Nanobody design against the ribonuclease P protein component

The target is the ribonuclease P protein component from Enterobacterales.

Target sequence: MSQFGLSRELRLLTTRHFKFVFEYPKRVSTRYITILSRFNKRNHPRIGLTVSKKNIKYAHERNRVKRLIRDSFRKNQYQLAEMDFIVIAKIGVSKVDNNELTGILERLWHHHYRLHQKY

Starting nanobody, numbered sequentially and not by an antibody scheme: EVQLVESGGGLVQTGDSLRLSCAASGSISSFNVLAWFRQAPGKQRELVARVFRDGEIRYADFAKVRFTISRDTAKQTVYLQMSSLRPEDTAVYYCAVFRFSSSYWGQGTQVTVSS

Backbone model:
Amino acid sequence: MSQFGLSRELRLLTTRHFKFVFEYPKRVSTRYITILSRFNKRNHPRIGLTVSKKNIKYAHERNRVKRLIRDSFRKNQYQLAEMDFIVIAKIGVSKVDNNELTGILERLWHHHYRLHQKY
Amino acid sequence: EVQLVESGGGLVQTGDSLRLSCAASGSISSFNVLAWFRQAPGKQRELVARVFRDGEIRYADFAKVRFTISRDTAKQTVYLQMSSLRPEDTAVYYCAVFRFSSSYWGQGTQVTVSS
Repeated sequence: MSQFGLSRELRLLTTRHFKFVFEYPKRVSTRYITILSRFNKRNHPRIGLTVSKKNIKYAHERNRVKRLIRDSFRKNQYQLAEMDFIVIAKIGVSKVDNNELTGILERLWHHHYRLHQKY
Repeated sequence: EVQLVESGGGLVQTGDSLRLSCAASGSISSFNVLAWFRQAPGKQRELVARVFRDGEIRYADFAKVRFTISRDTAKQTVYLQMSSLRPEDTAVYYCAVFRFSSSYWGQGTQVTVSS
């Protein structure tokens, strides 16, 4: 089910996985979402989420944001380079509707795609 | 919207080669990634190979030596050349193309490798 869902191998699971990206990231930011990336040594991208109570007070809003981020990654994973990504939800993001948030994420995936392609 | 039709599958013997073709109903150059996947009975569908818009190619580990993905943008066709086939390569092979937030999939072509 790895192609249809977000399997364990596609996820950053440990503090060490997150620390790896934080040490030397490429960073692309918007008002509501930052995506960090770093090349890994695997055949596929991975994703980790930072969706905190500090930035999003209510649990259902955090769950909505997490779901949208995971769905966006799953739909776009085959276009991403072999990088570990951390998606950081920033303050105010809970006020962004589903369509706008999906558009923000898509533009950020595209930006990271272009950072690693030649023109 | 793009339709994809795979062809070239069949029954072959261990050690044989096959070339799979994927005909697209529209321009394949508009997609970021063209890919082949496969699904054996009772198993999850798995990535075999990708070619990116800039020409970069990525293979699954099992495919790196024996399989070659290519494209012909004039014919709107994606190919998978398979060599040194083994019984474990038996699967339905699917062609797929990807834009951000969009994917299109073929119906698949059966490859059966007998001992």

All structures and binding effects here are computed estimates that only experiments could confirm.

1. The starting nanobody is the first reference, and this variant changes its Val33 to Trp and Arg50 to Tyr. Val33 in CDR1 rests against target Gln79, while Arg50 in CDR2 hydrogen-bonds to the backbone of target Tyr78 and Leu80 and forms a salt bridge with Glu82. The calculation strongly disfavors the pair and finds no reliable binding mode. Tryptophan may crowd Gln79, and tyrosine cannot reproduce arginine's charged interactions.

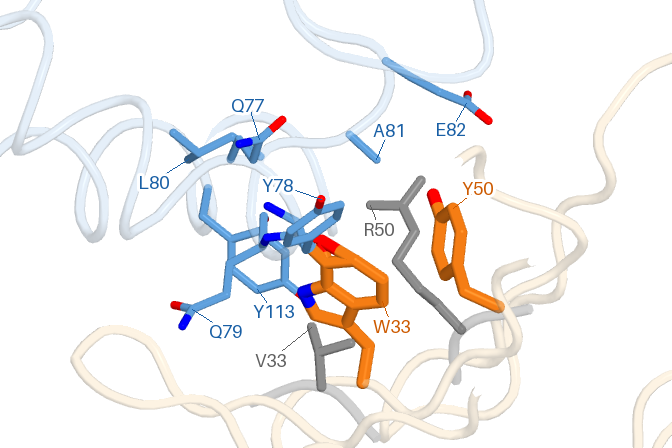
Arg50 to Tyr and Val33 to Trp near target Tyr78, Gln79 and Glu82, with old side chains gray, new ones orange and target residues blue. Throughout, dashed lines are the polar contacts of just the one model drawn; a bond that most other predictions lack is treated as absent in the text.

2. In CDR3, Phe98 goes to His and Phe100 to Trp. Phe98 lies against target Tyr78 and Gln79. Phe100 contacts target Asn76, Gln79, Glu106, Trp109, His110 and Tyr113, and its backbone hydrogen-bonds to Gln79. The variant is a far poorer predicted binder, with no dependable placement. Histidine makes a packing residue more polar, and tryptophan may be too large for its surroundings.

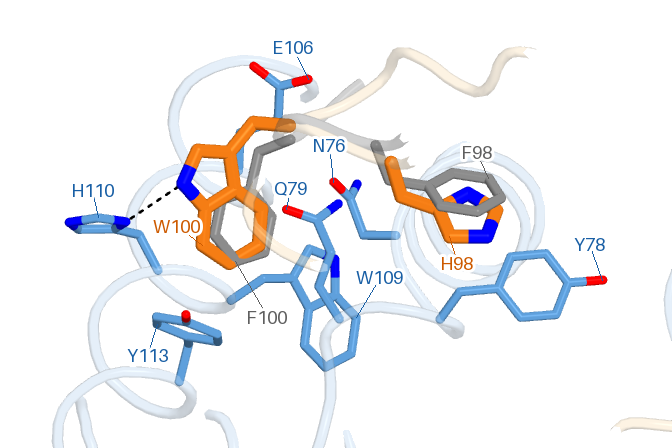
Phe100 to Trp and Phe98 to His beside target Tyr78, Gln79, His110 and Tyr113.

3. The mutations are Arg50 to Phe and Ser101 to Val. Arg50 links to the target backbone and Glu82, and the backbone of Ser101 in CDR3 hydrogen-bonds to target Asn76. Together they are predicted to destabilize the complex severely, leaving its geometry uncertain. Both put nonpolar side chains among polar partners, and branched valine could also distort the loop.

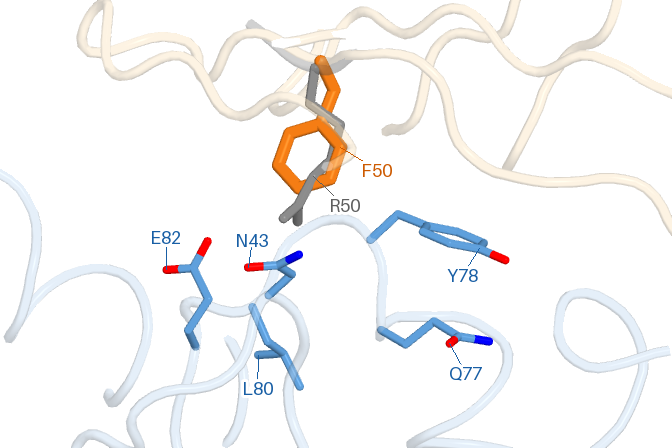
Arg50 to Phe, overlaid on the reference pose, near target Tyr78, Leu80 and Glu82.

4. Arg50 to Ile is paired with Phe100 to Ile, altering the binder's link to target Glu82 and the ring beside target His110 and Tyr113. The modelled interface deteriorates sharply, and no trustworthy arrangement emerges. Isoleucine has neither arginine's reach and hydrogen-bond donors nor phenylalanine's flat shape, so either mutation could be responsible.

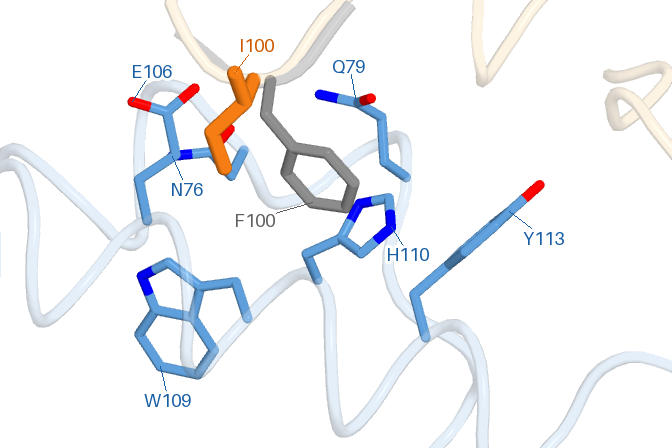
Phe100 to Ile, overlaid on the reference pose, among target Gln79, Glu106, His110 and Tyr113.

5. This variant carries Asn32 to Tyr in CDR1 and Glu56 to Asp in CDR2. Asn32 hydrogen-bonds to target Gln79 and touches Tyr113, while Glu56 has no persistent partner. The pair is predicted to stabilize the complex and becomes the reference. Tyr32 packs against target Tyr113 and hydrogen-bonds to it through the backbone, while Asp56 stays free. Aromatic packing is a plausible source of the gain, though the mutations are not separated here.

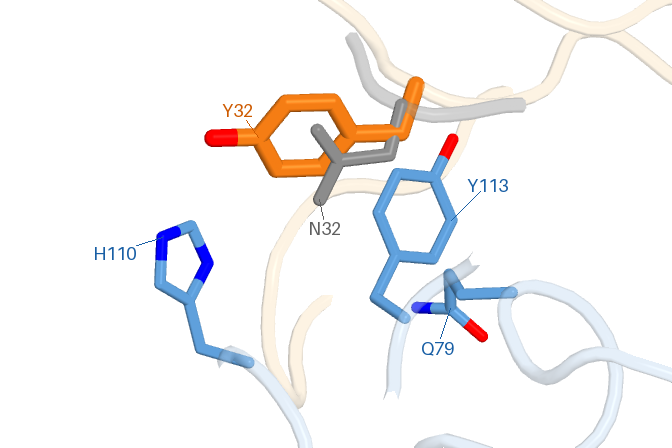
Asn32 to Tyr beside target Gln79, His110 and Tyr113.

6. Phe98 becomes Asp and Phe100 becomes Arg. In the new reference, Phe98 still covers target Tyr78 and Gln79, and Phe100 meets target Glu106, His110 and Tyr113. The change is computed to be highly unfavorable, with no credible docked structure. Arginine could in principle pair with Glu106, but burying charges in place of rings probably costs too much desolvation.

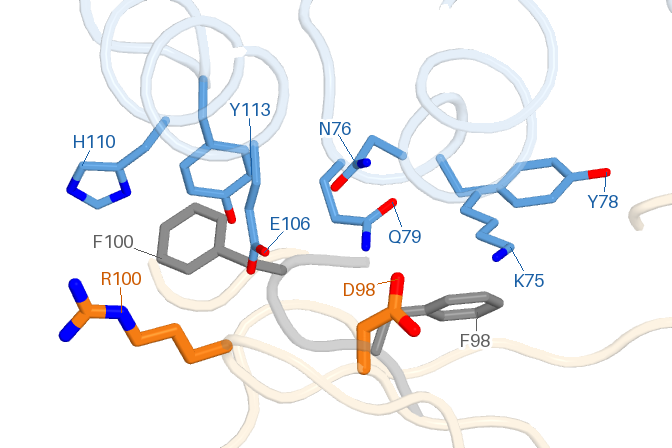
Phe100 to Arg and Phe98 to Asp, overlaid on the reference pose, near target Tyr78, Gln79 and Glu106.

7. Arg58 to Ile in CDR2 accompanies Phe100 to Lys. Arg58 forms a salt bridge with target Glu82, and Phe100 sits by target Glu106, His110 and Tyr113. Predicted binding is much poorer, and the nanobody cannot be placed reliably. Isoleucine cannot keep the salt bridge, and lysine may bury a charge, but their shares of the loss are unknown.

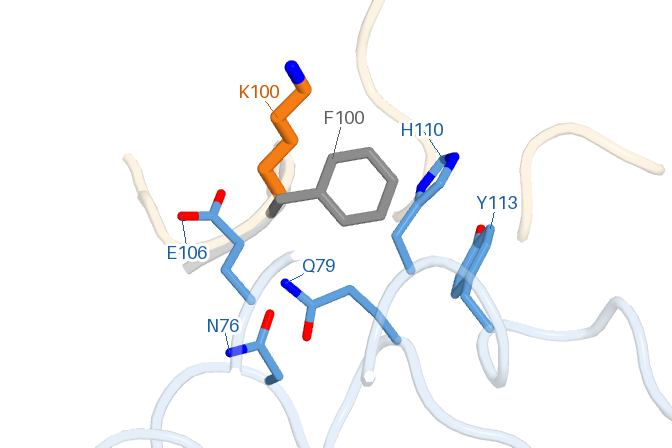
Phe100 to Lys, overlaid on the reference pose, near target Glu106, His110 and Tyr113.

8. Within CDR2, Asp54 goes to Ser and Arg58 to Pro. Asp54 has no lasting contact, whereas Arg58 pairs with target Glu82. Predicted binding is essentially unchanged, so the reference stays. Pro58 only grazes Glu82, but Ser54 packs against target Gln117 and hydrogen-bonds to it through side chain and backbone. Binder Phe52 also reaches target Ala81, and binder Ser101 bonds to target Glu106. These gains may offset the salt bridge, or it may contribute little.

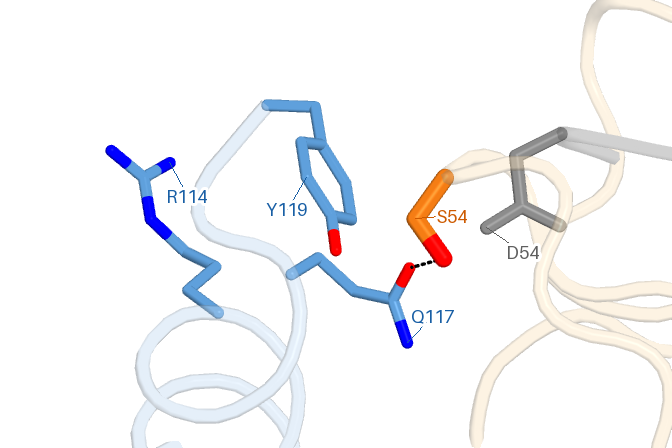
Asp54 to Ser near target Arg114, Gln117 and Tyr119.

9. Next come Phe52 to Tyr and Asp56 to Tyr, both in CDR2. Phe52 only brushes target Gln79 and Tyr113, and Asp56 has no regular partner. The calculation heavily disfavors this variant. Tyr52 packs against target Tyr113, while Tyr56 scarcely reaches target His116. Binder Ser101 gains a hydrogen bond to target Glu106 as binder Phe100 loses contact with it. These modest shifts do not explain so large a drop.

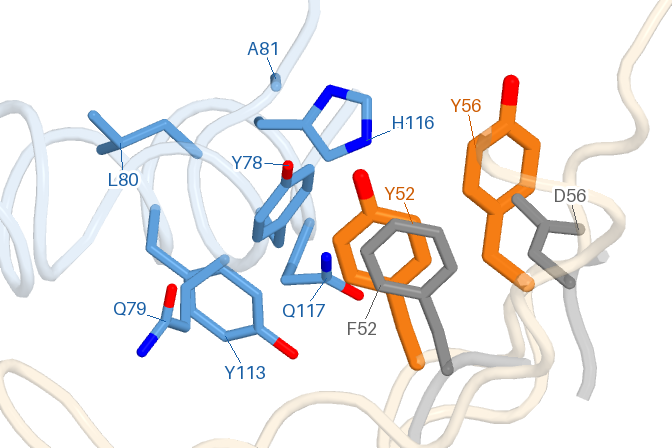
Phe52 to Tyr and Asp56 to Tyr near target Gln79, Tyr113 and His116.

10. Tyr32 to Asn is combined with Asp54 to Ser. Tyr32 packs against target Tyr113 and bonds to it through the backbone, while Asp54 is unengaged. The variant is a poorer predicted binder. Asn32 keeps both kinds of contact with Tyr113 and bonds to target Gln79, as does the backbone of binder Phe100; Ser54 hardly meets target Gln117. Since Ser54 is tolerated in variant 8, losing the ring is the likelier cause, despite the added hydrogen bonds.

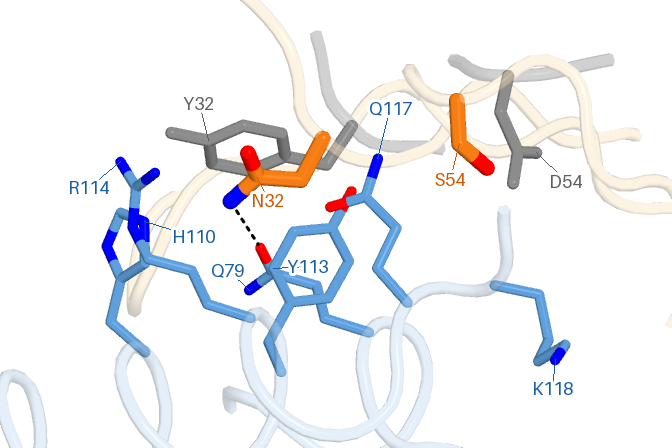
Tyr32 to Asn and Asp54 to Ser near target Gln79, Tyr113 and Gln117.

11. Val33 changes to Phe and Ser101 to Gln. Val33 touches target Gln79, and Ser101 hydrogen-bonds to target Asn76 through both backbone and hydroxyl. The modelled interface deteriorates greatly, with no convincing binding mode. Both replacements are larger, which suggests limited room at one or both positions.

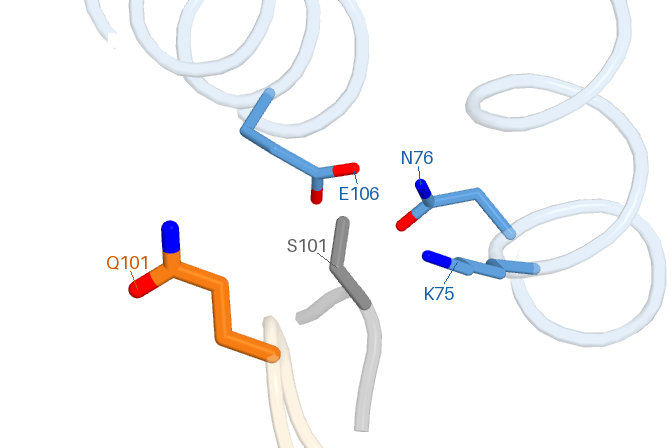
Ser101 to Gln beside target Lys75, Asn76 and Glu106.

12. Phe98 to His now appears with Phe100 to Ile. The original rings contact target Tyr78 and Gln79, and target Glu106, His110 and Tyr113, respectively. This combination is predicted to destabilize the complex greatly, and its structure is unresolved. His98 is shared with variant 2, hinting that it packs less well than phenylalanine, although Ile100 could also be at fault.

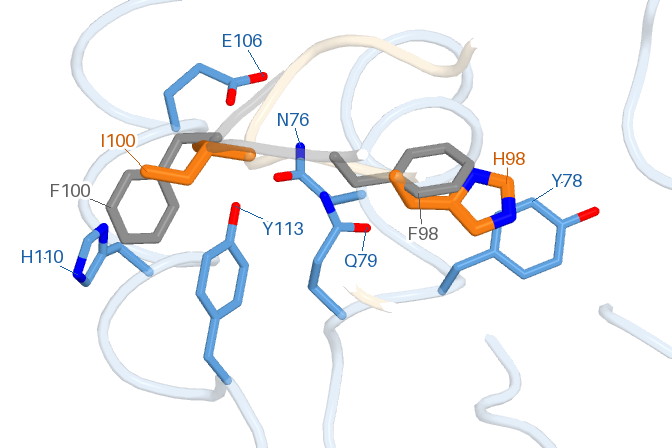
Phe100 to Ile and Phe98 to His near target Tyr78, Gln79, His110 and Tyr113.

13. In CDR3, Arg99 goes to Thr and Ser102 to Gln. Arg99 bonds to target Gln79 through its backbone, and Ser102 makes only a glancing contact with the same residue. The pair is computed to be very unfavorable. Both interactions persist, so the contacts offer no explanation. One possibility is that branched threonine or the longer glutamine alters the loop's preferred shape.

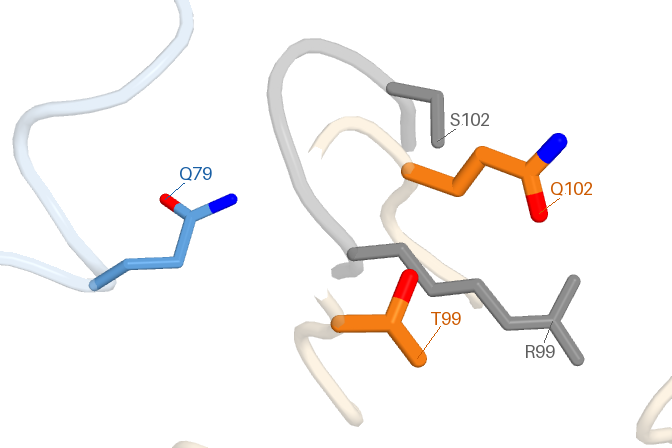
Arg99 to Thr and Ser102 to Gln beside target Gln79.

14. This variant has Arg50 to Tyr and Phe100 to Tyr. In the reference, Arg50 lies against target Tyr78 and bonds to its backbone, while Phe100 contacts target Glu106, His110 and Tyr113. It is a much poorer predicted binder, without a reliable placement. Position 100 gains only a hydroxyl, so suspicion falls on losing Arg50, though even that hydroxyl might not fit.

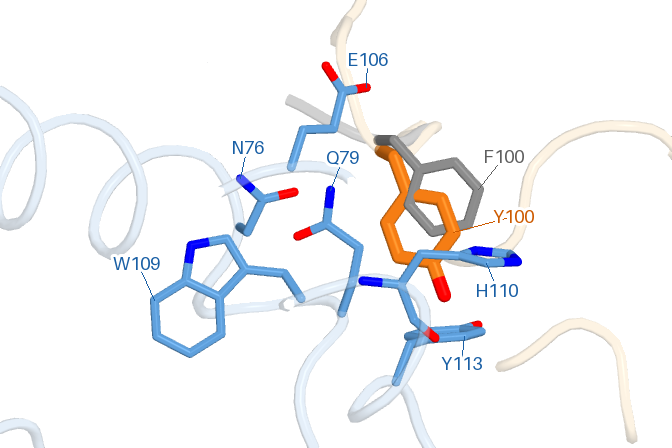
Phe100 to Tyr, overlaid on the reference pose, among target Glu106, Trp109, His110 and Tyr113.

15. Phe98 to Ser and Phe100 to Thr replace the ring against target Tyr78 and Gln79 and the ring beside target His110 and Tyr113. The calculation strongly disfavors the result and settles on no clear complex. A short polar side chain at 98 probably leaves Tyr78 uncovered, but its effect cannot be separated from that of Thr100.

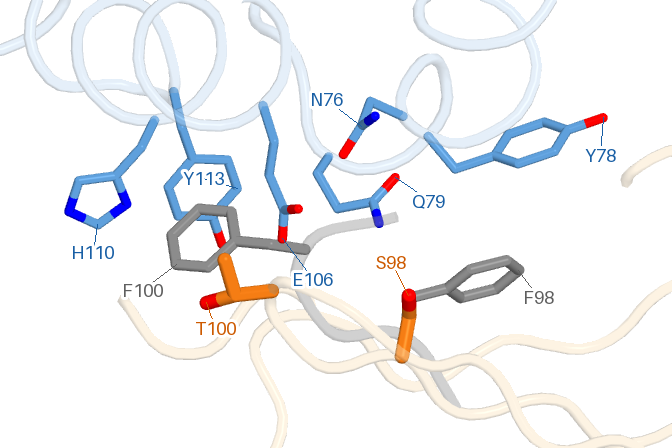
Phe100 to Thr and Phe98 to Ser, overlaid on the reference pose, near target Tyr78, Gln79 and Tyr113.

16. Phe31 to Tyr in CDR1 joins Arg99 to Leu in CDR3. Phe31 has no consistent target contact, and Arg99 bonds to target Gln79 through its backbone. The modelled interface improves greatly, and this variant becomes the reference. Tyr31 remains free and Leu99 keeps the backbone bond. Binder Tyr32, Phe52 and Asp54 now pack against target Leu115, while Tyr32 loses its backbone bond to target Tyr113. The benefit seems indirect, perhaps from loops that sit differently, and cannot be assigned to either mutation.

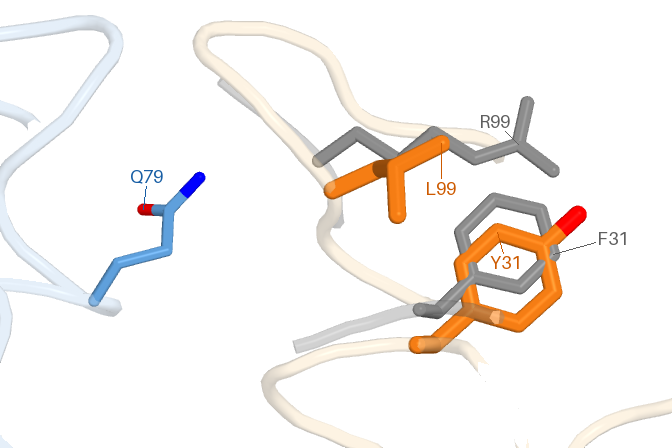
Arg99 to Leu and Phe31 to Tyr, shown with target Gln79.

17. Leu99 goes to Tyr and Phe100 to Gly. The Leu99 backbone bonds to target Gln79, and Phe100 rests against target Glu106 and His110. The calculation favors this variant, which replaces the reference. Tyr99 barely reaches Gln79, and Gly100 takes over the backbone bond. Binder Tyr32 gains packing with target Gln79, binder Arg50 with target Tyr78, and binder Asp54 forms a salt bridge with target Lys118; binder Ser101 loses a backbone bond to target Tyr113. Glycine may let the loop settle as larger residues cannot, though Tyr99 may contribute too.

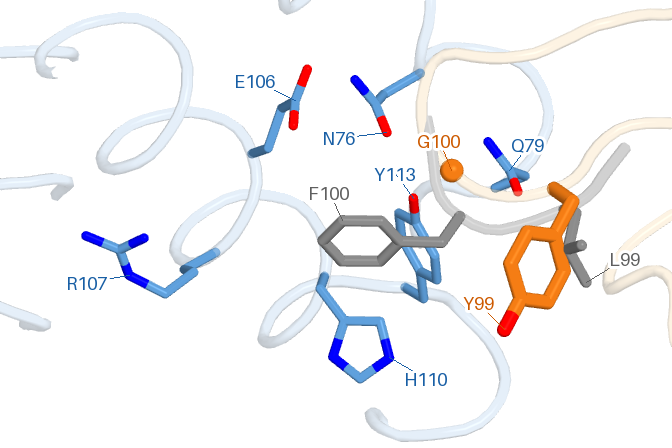
Phe100 to Gly and Leu99 to Tyr near target Gln79, Glu106 and His110.

18. Arg50 to His is paired with Ser101 to Tyr. Arg50 packs against target Tyr78 and bonds to its backbone, while Ser101 touches target Lys75 and hydrogen-bonds to target Asn76 and Glu106. The pair is predicted to destabilize the complex severely, and no dependable structure results. Histidine probably falls short of the target backbone, and tyrosine is likely too bulky for serine's polar niche.

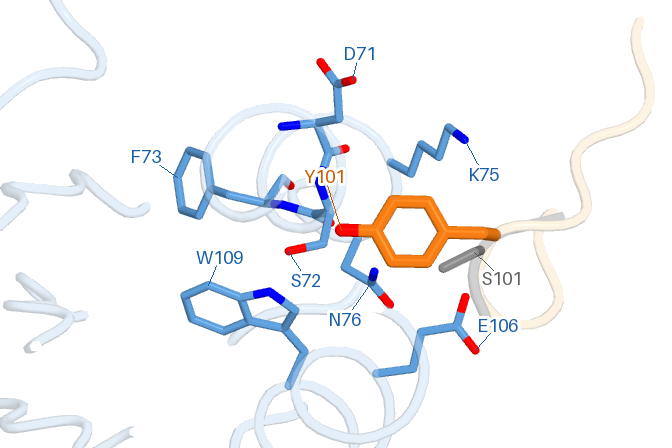
Ser101 to Tyr, overlaid on the reference pose, near target Lys75, Asn76 and Glu106.

The best design is variant 17, a far better predicted binder than the start, with a confidently modelled interface. It carries Phe31 to Tyr, Asn32 to Tyr, Glu56 to Asp, Arg99 to Tyr and Phe100 to Gly.

Final sequence: EVQLVESGGGLVQTGDSLRLSCAASGSISSYYVLAWFRQAPGKQRELVARVFRDGDIRYADFAKVRFTISRDTAKQTVYLQMSSLRPEDTAVYYCAVFYGSSSYWGQGTQVTVSS

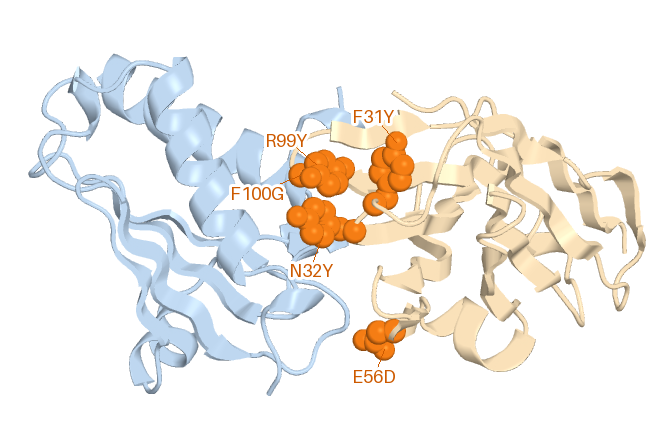
The final complex, with the target pale blue, the binder pale orange and side chains that differ from the start as orange spheres.

The predictions favor a binder centered on the target's helical Tyr78 and Gln79. Binder Phe37, Leu47 and Phe98 give Tyr78 nonpolar cover, and Arg50 reaches its backbone. Gln79 is met by compact Val33, by Phe98 and by the backbone of Gly100. An aromatic residue is favored at binder position 32, where tyrosine spans target Gln79, His110, Tyr113 and Leu115 and hydrogen-bonds to His110. Small, polar Ser101 suits target Asn76 and Glu106.

Around this center, binder Phe52 packs against target Arg114, and binder Asp54, Asp56 and Arg58 pair with target Lys118, Arg114 and Glu82, respectively. Arg58 also lies near the like charge of Arg114 and appears replaceable in variant 8. At binder position 99, leucine and tyrosine both occur in favored variants. Position 100 needs no ring when glycine follows Tyr99, although every variant with another replacement there is disfavored.

The calculations argue against replacing binder Arg50 or Phe98, enlarging Val33 or Ser101, or introducing charges at 98 and 100. Because every variant combines mutations, these preferences are inferred from recurring patterns and remain less certain for any single position.